Substitutions in an antibody Fv against a Bacteroidota MIP18 family-like domain-containing protein

Target sequence: MDTEEMKILEMLKKVIDPELMVNIIDLGLVYGATFDAAGRQIDVALTLTSPGCPMGGIIIEDAQQTLESNYPGFNVNINLVWEPAWSIERLSAKGKAELGFS

Starting Fv: VH: QVQLKQSGAELVRPGASVKLSCKASGYTFTDGQINWLKKRPGQGLEWIARIAPLLGNAYYNENFKDKATLTAEKSSSNVYMQLSSLTSEDSAVYFCARLEIVNTYEGSKSLAVWGTGTTVTVSS VL: DIVMTQSQKFMSTSGGDRVSITCKTSQNVDNELAWFQQKPGQSPKLLIYSASNRHTGVSDRFTGSGSGTEFIFTISYAQSEDLADYFCHQTYDVPYTFGAGTKLELK

Folding the sequences together gives this model.
Amino acid sequence: MDTEEMKILEMLKKVIDPELMVNIIDLGLVYGATFDAAGRQIDVALTLTSPGCPMGGIIIEDAQQTLESNYPGFNVNINLVWEPAWSIERLSAKGKAELGFS
Amino acid sequence: QVQLKQSGAELVRPGASVKLSCKASGYTFTDGQINWLKKRPGQGLEWIARIAPLLGNAYYNENFKDKATLTAEKSSSNVYMQLSSLTSEDSAVYFCARLEIVNTYEGSKSLAVWGTGTTVTVSS
Amino acid sequence: DIVMTQSQKFMSTSGGDRVSITCKTSQNVDNELAWFQQKPGQSPKLLIYSASNRHTGVSDRFTGSGSGTEFIFTISYAQSEDLADYFCHQTYDVPYTFGAGTKLELK
């Protein structure tokens, strides 16, 4: 993962799932991010812990606004993806501890 | 505006169980989680557990997983904590508190809203 | 578990003076540290979150500083309404833990 993509992931740590109270990076909800400077485009592959997650819209909007404020003039796409399905194996060590899986 | 009202003081015998309540007023869907905390004189607060009232899922401090059980009743905006197999070590003031996002821009969370506390006294 | 140590169990003020309370943590907690005030018979009140940010409505006489493992809470001009217990709290790692508190008393 390149330097700009790592900056994008660091910014997304400010996006908290309001039900779990854990950020989306530690939850393992971000499957990837791409940064295209020439095309002025950012794409984020985002999942949710289940398709019925009631916080999905809030999380997507927060991620969108977070990146738009840091990359003016860029087209930011938060792409909701379901494959591979999210599982607890995707939690970071901190995320596992926060949810009681340590 | 959400407020947390807790049930009244309890005087109970060793070995018994007690069920404490925490009612959210304002009757609004909450994004936060309700936490339960124990306070004994001369000691720091202990975090017991938290529950997401919408879905009813709960997360427990390992030290309390065999002591405390959290439930939520969405229709009445109540969260309950049952304490089982009471001993003198369980005599304390128990608080409920709501974990909130206190700064969305920075992603900051803290226990900003507290209940009034319930005193539990386990007598021999 | 992250141990939160407030070395001063008691502090005295004559009023109008500067009071500082230290909280040391057994592990790095970044800035995920809060300060609470609790008066007898009352619920805790959030004063400072994220180490240095005042919660809404909190007097600017209350400040927080530090990061990592050492944090300081300061009352710039102590007043009679500030007589209370003060304790630190971390949300960096579960279980969330608290300092034992520092009681501010009138000298």

The site centres on a target loop running from I16 to M21 and a second stretch around E98. In the starting design, heavy Q33, L99, I101 and K109 surround target M21, while heavy R50 and K109 engage target E98. Numbering is sequential along each chain. All structures and binding outcomes here are computed, and none has been measured. Each variant is compared with the baseline, the best design up to that point.

Heavy Y105T leaves predicted binding about the same. Tyrosine and threonine alike only graze target K14 from CDR-H3, so the ring appears to add little. The starting design remains the baseline.

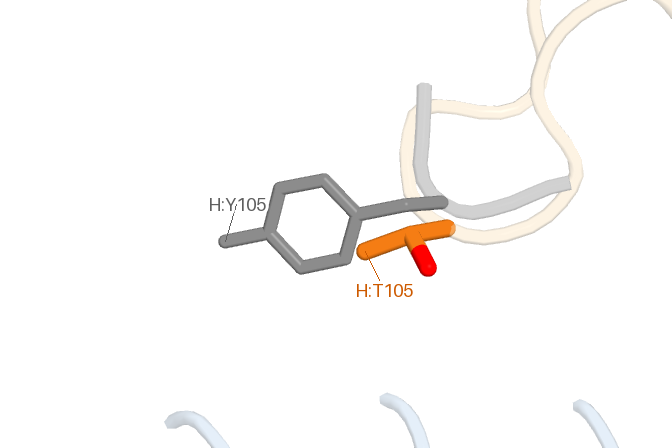
Heavy Y105T, with the old side chain gray and the new one orange; target residues, blue in these close-ups, are too distant to appear. Each close-up shows one of several predicted models, with close polar atoms joined by dashes; the discussion ignores those that don't recur across predictions.

Heavy L55I is predicted to boost binding. The leucine in CDR-H2 has no consistent partner, whereas isoleucine rests against target L99. Branching nearer the backbone may suit this hydrophobic surface better. I55 joins the baseline.

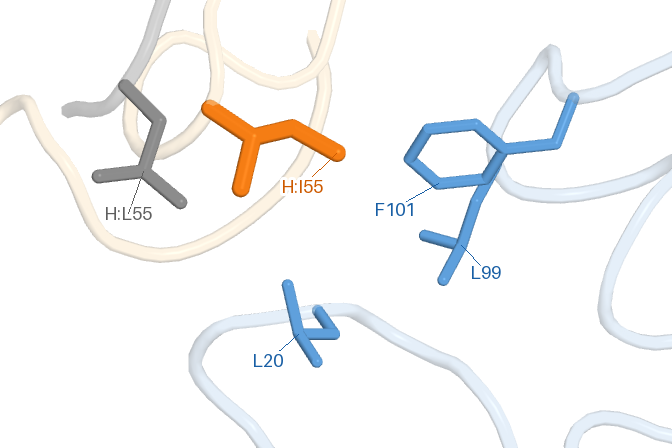
Heavy L55I near target L20, L99 and F101, with the old binder laid onto the new pose.

Heavy D31S+Q33Y+Y105G is predicted to diminish binding sharply. Beforehand, heavy D31 lies near target E19, Q33 touches target M21 and hydrogen-bonds to the target L20 backbone, and Y105 skims the surface. The variant has no reliable pose from which to read new contacts. Tyrosine may crowd target M21, but no substitution can be singled out, and none is kept.

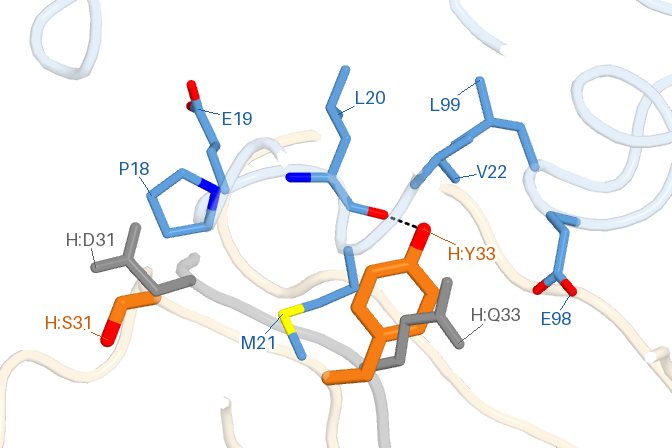
Heavy Q33Y and D31S beside target P18 to V22, E98 and L99.

With heavy D31T, the Fv is predicted to bind more tightly. The CDR-H1 aspartate puts a negative charge near target E19, while neutral threonine lightly touches target P18, E19 and M55. Relief of repulsion probably explains the gain, which comes despite a lost backbone hydrogen bond between heavy G32 and target E19. T31 is carried forward.

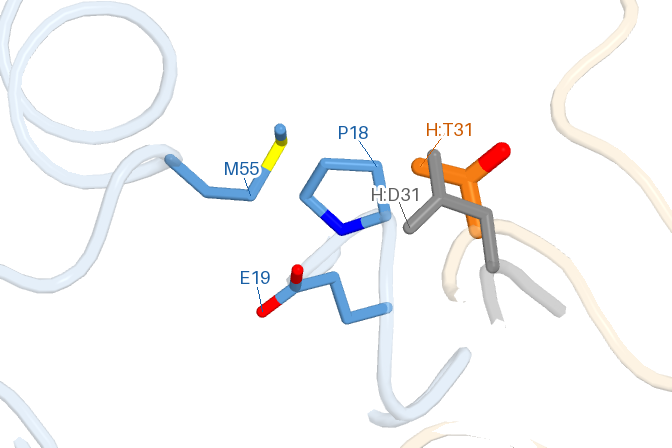
Heavy D31T with target P18, E19 and M55.

Heavy Q33L+Y105T, together with light E32D, is predicted to boost binding. Leucine gives up the glutamine's hydrogen bond to the target L20 backbone but stays against target M21, a plausible match for that nonpolar side chain. Heavy 105 trades a hydrogen bond to target Q65, present in this baseline, for a faint touch on K14. Light 32 has no stable contact before or after, and light Y92 and V94 lose their hold on target K94 and A97, respectively. The credit cannot be divided, and all three substitutions enter the baseline.

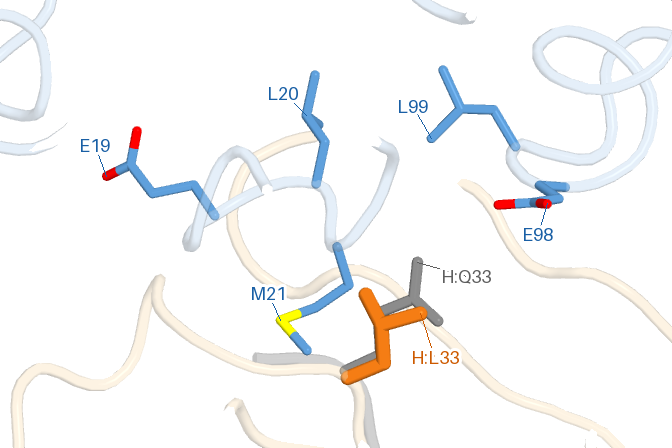
Heavy Q33L among target E19, L20, M21, E98 and L99.

The heavy G107V variant is predicted to bind far more weakly. Glycine in CDR-H3 just brushes target K14 and I16. Valine presses against I16, and heavy L33 and L54 gain contact with target L20, so the contacts do not explain the loss. A branched side chain might strain the loop. Glycine stays.

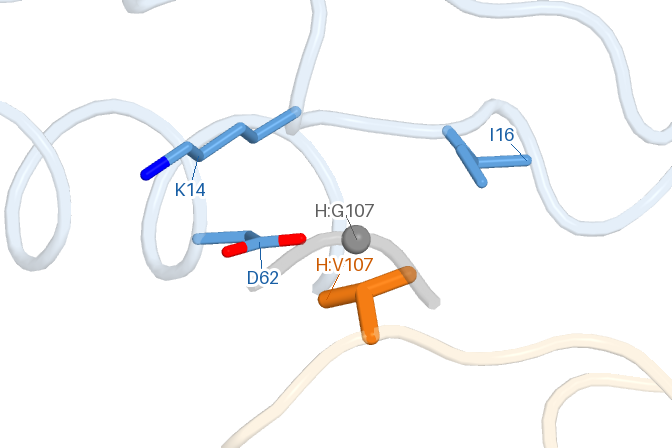
Heavy G107V with target K14, I16 and D62.

Heavy T105G makes little difference to predicted binding. The light touch on target K14 disappears, and heavy K109 picks up contact with target I16. The side chain at 105 again seems dispensable, and the baseline keeps threonine.

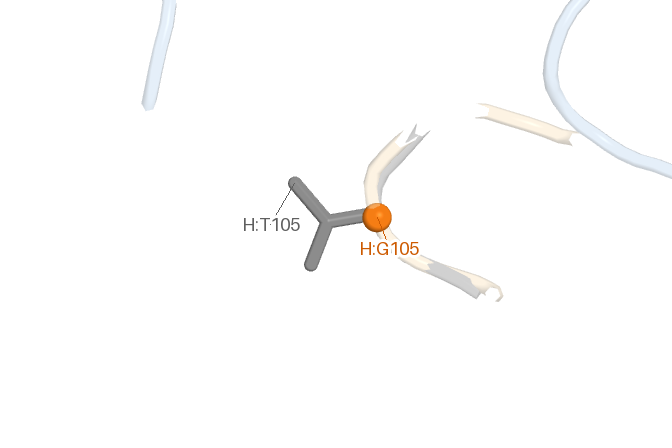
Heavy T105G, with no target residue near enough to draw.

Heavy T31D is predicted to diminish binding greatly. Threonine lies against target M55 in this baseline, and aspartate replaces that contact with a negative charge beside target E19. The reversal supports the idea that like charges repel here. T31 is retained.

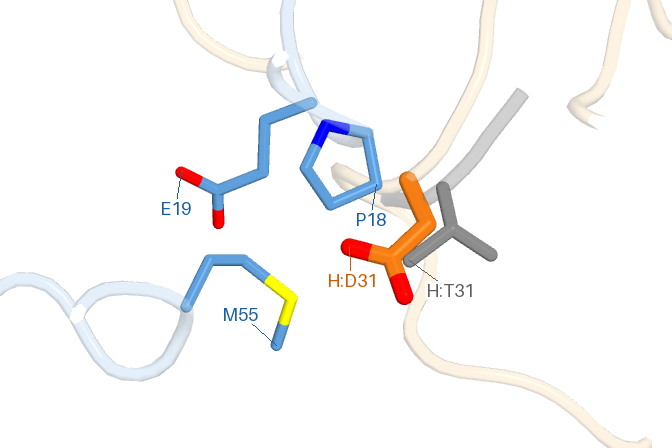
Heavy T31D with target P18, E19 and M55.

Predicted binding holds roughly steady with heavy Y59F. In CDR-H2, tyrosine lies against target A97 and G100, and phenylalanine keeps only the G100 contact. The hydroxyl appears unimportant, and the baseline is unchanged.

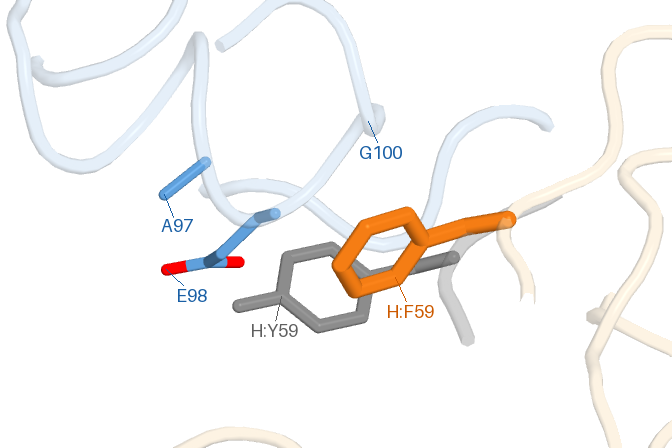
Heavy Y59F with target A97, E98 and G100.

With heavy G32T, the Fv is predicted to bind much more weakly. The glycine backbone hydrogen-bonds to the backbone of target P18, and the variant yields no dependable pose. So close an approach probably leaves little room for threonine, or needs a conformation that glycine adopts more easily. G32 stays.

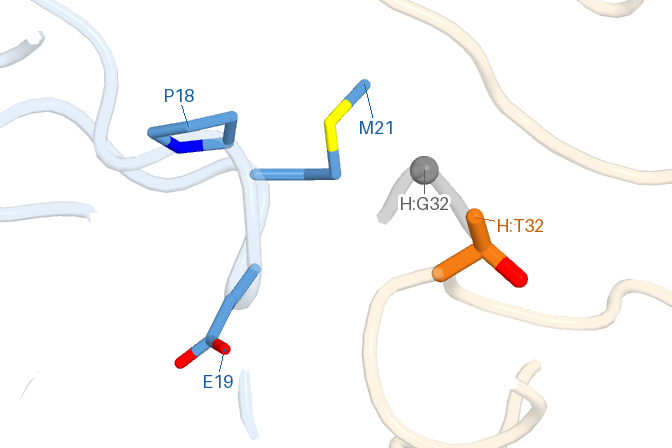
Heavy G32T with target P18, E19 and M21.

Heavy I55L+L99H+E106Q is predicted to diminish binding. Either residue at heavy 55 meets target L20, either at 106 grazes target K14, and heavy T31 gains contact with target P18. The clearest loss is at heavy 99, where leucine sits against target M21 and the more polar histidine scarcely reaches it. That may contribute, but so may undoing the earlier gain at 55. The set is dropped.

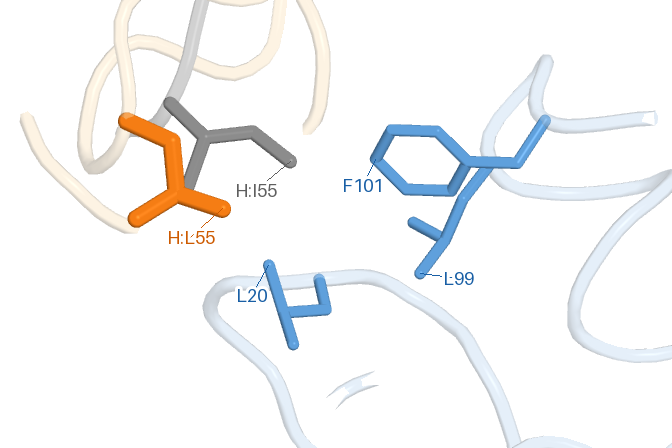
Heavy I55L with target L20, L99 and F101.

Heavy E106M has no clear effect on predicted binding. Both side chains only skim target K14, suggesting that this CDR-H3 charge contributes little in this baseline. Glutamate remains.

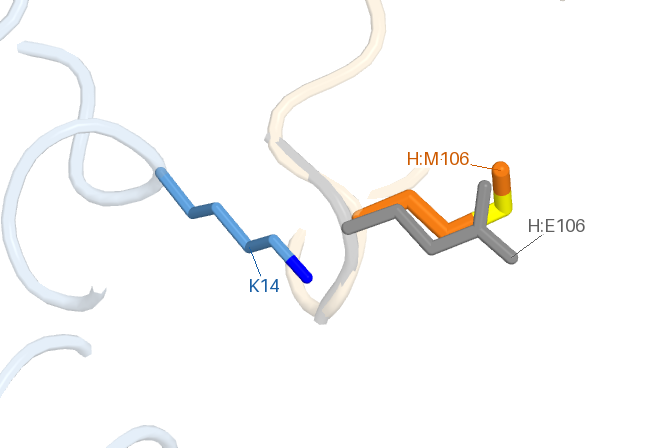
Heavy E106M with target K14.

The heavy A58L+T105S+E106L variant is predicted to bind more weakly. Alanine 58 brushes target G100, while leucine finds no steady partner. Heavy 105 and 106 stay at the edge of target K14, and heavy T31 gains contact with target P18. These small shifts do not account for the decline, and the baseline stands.

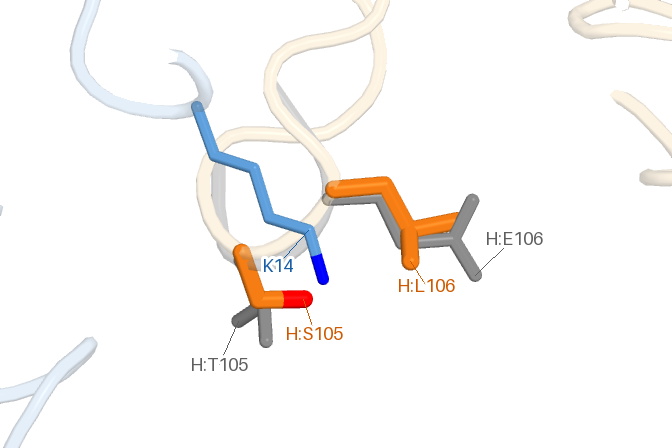
Heavy E106L and T105S with target K14.

Heavy T30A is predicted to diminish binding markedly. The CDR-H1 threonine hydrogen-bonds to target E19, which alanine can only brush. Heavy L54 also loses contact with target E19, and heavy N57 with target F101, though heavy T31 gains target P18. The hydroxyl probably helps seat CDR-H1 and neighbouring CDR-H2. T30 is kept.

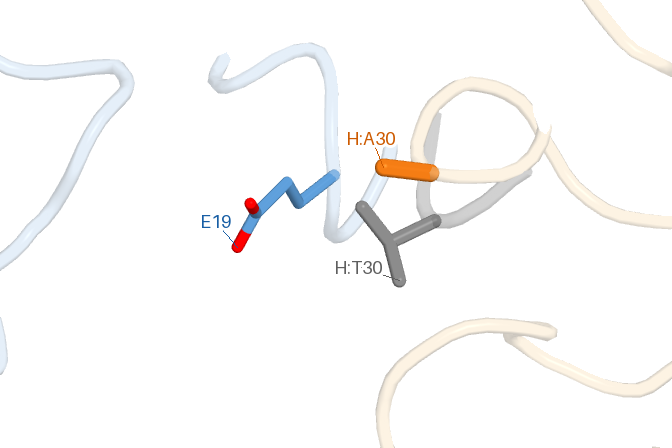
Heavy T30A with target E19.

Heavy G107D leaves predicted binding essentially level. Aspartate makes fuller contact with target K14 and I16 than glycine does, but approaches the like charge of target D62. Heavy L33 and L54 gain contact with target L20, while heavy R50 loses packing against target E98 and heavy K109 loses its hydrogen bond to the target M21 backbone. Gains and losses may cancel. Since aspartate is tolerated, size alone seems not to explain the valine result. The baseline keeps glycine.

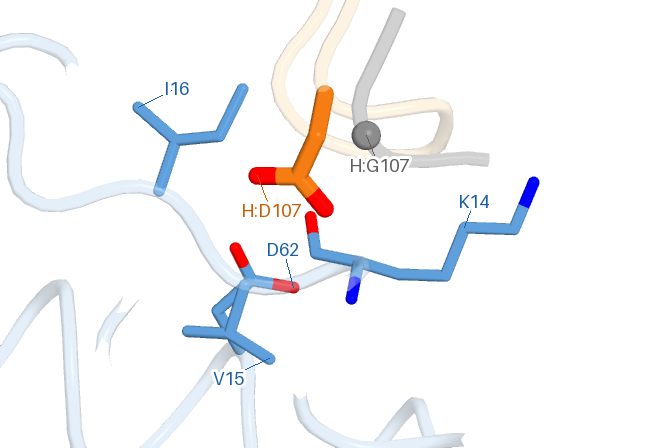
Heavy G107D with target K14, V15, I16 and D62.

For heavy A52S, predicted binding is about unchanged. Both small CDR-H2 residues just reach target E19, and the hydroxyl forms no new bond to it. Added contacts from heavy T31 to target P18 and heavy L54 to target L20 bring no evident benefit, so alanine stays.

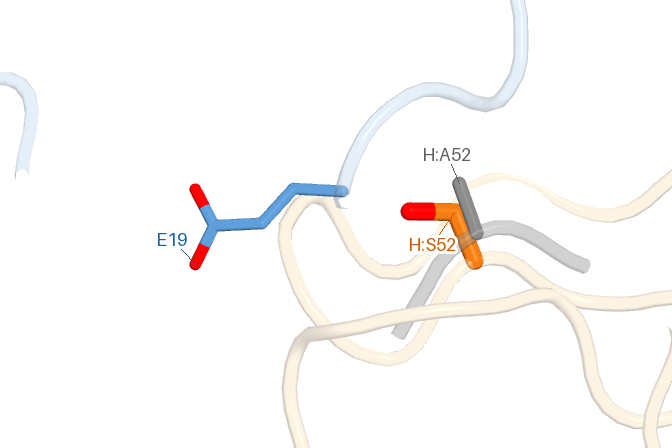
Heavy A52S with target E19.

With light P95T, the Fv is predicted to bind more tightly. Neither residue makes lasting contact with the target, but adjacent light V94 now settles against target A97 and E98. The effect looks indirect: removing proline may let CDR-L3 reposition the valine. T95 joins the baseline.

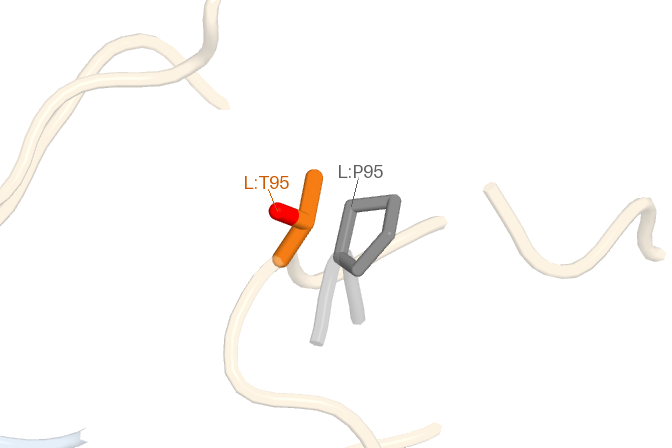
Light P95T, with no target residue near enough to draw.

The best design overall carries heavy D31T+Q33L+L55I+Y105T and light E32D+P95T. It is predicted to bind far more tightly than the starting Fv, with a confidently modelled interface.

Final Fv: VH: QVQLKQSGAELVRPGASVKLSCKASGYTFTTGLINWLKKRPGQGLEWIARIAPLIGNAYYNENFKDKATLTAEKSSSNVYMQLSSLTSEDSAVYFCARLEIVNTTEGSKSLAVWGTGTTVTVSS VL: DIVMTQSQKFMSTSGGDRVSITCKTSQNVDNDLAWFQQKPGQSPKLLIYSASNRHTGVSDRFTGSGSGTEFIFTISYAQSEDLADYFCHQTYDVTYTFGAGTKLELK

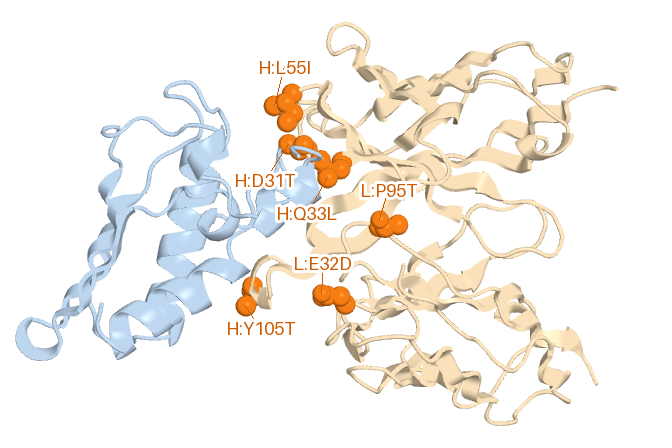
The final complex, with the target pale blue, the binder pale orange and side chains that differ from the start as orange spheres.

The predictions favor a nonpolar enclosure for target M21, built from heavy L33, L99 and I101, with I101 also covering target I16 and P18. Heavy K109 bonds to the target M21 backbone and forms a salt bridge with target E98. Beside target P18 and E19, they favor a hydrogen-bonding threonine at heavy 30, a neutral threonine at 31 and glycine at 32, with heavy L54 lying against E19.

On the other side, heavy I55 supplies branched hydrophobic contact to target L20 and F101, and heavy R50 and N57 bond to the target backbone from E98 to G100. Either aromatic ring tried at heavy 59 serves against target G100, and threonine at light 95 appears to help light V94 reach target A97 and E98. Heavy 105 and 106 tolerate the single substitutions tried, although E106 forms a salt bridge with target K14 in the final model. The predictions argue against an acid at heavy 31, losing the hydroxyl at heavy 30, threonine at heavy 32 and valine at heavy 107.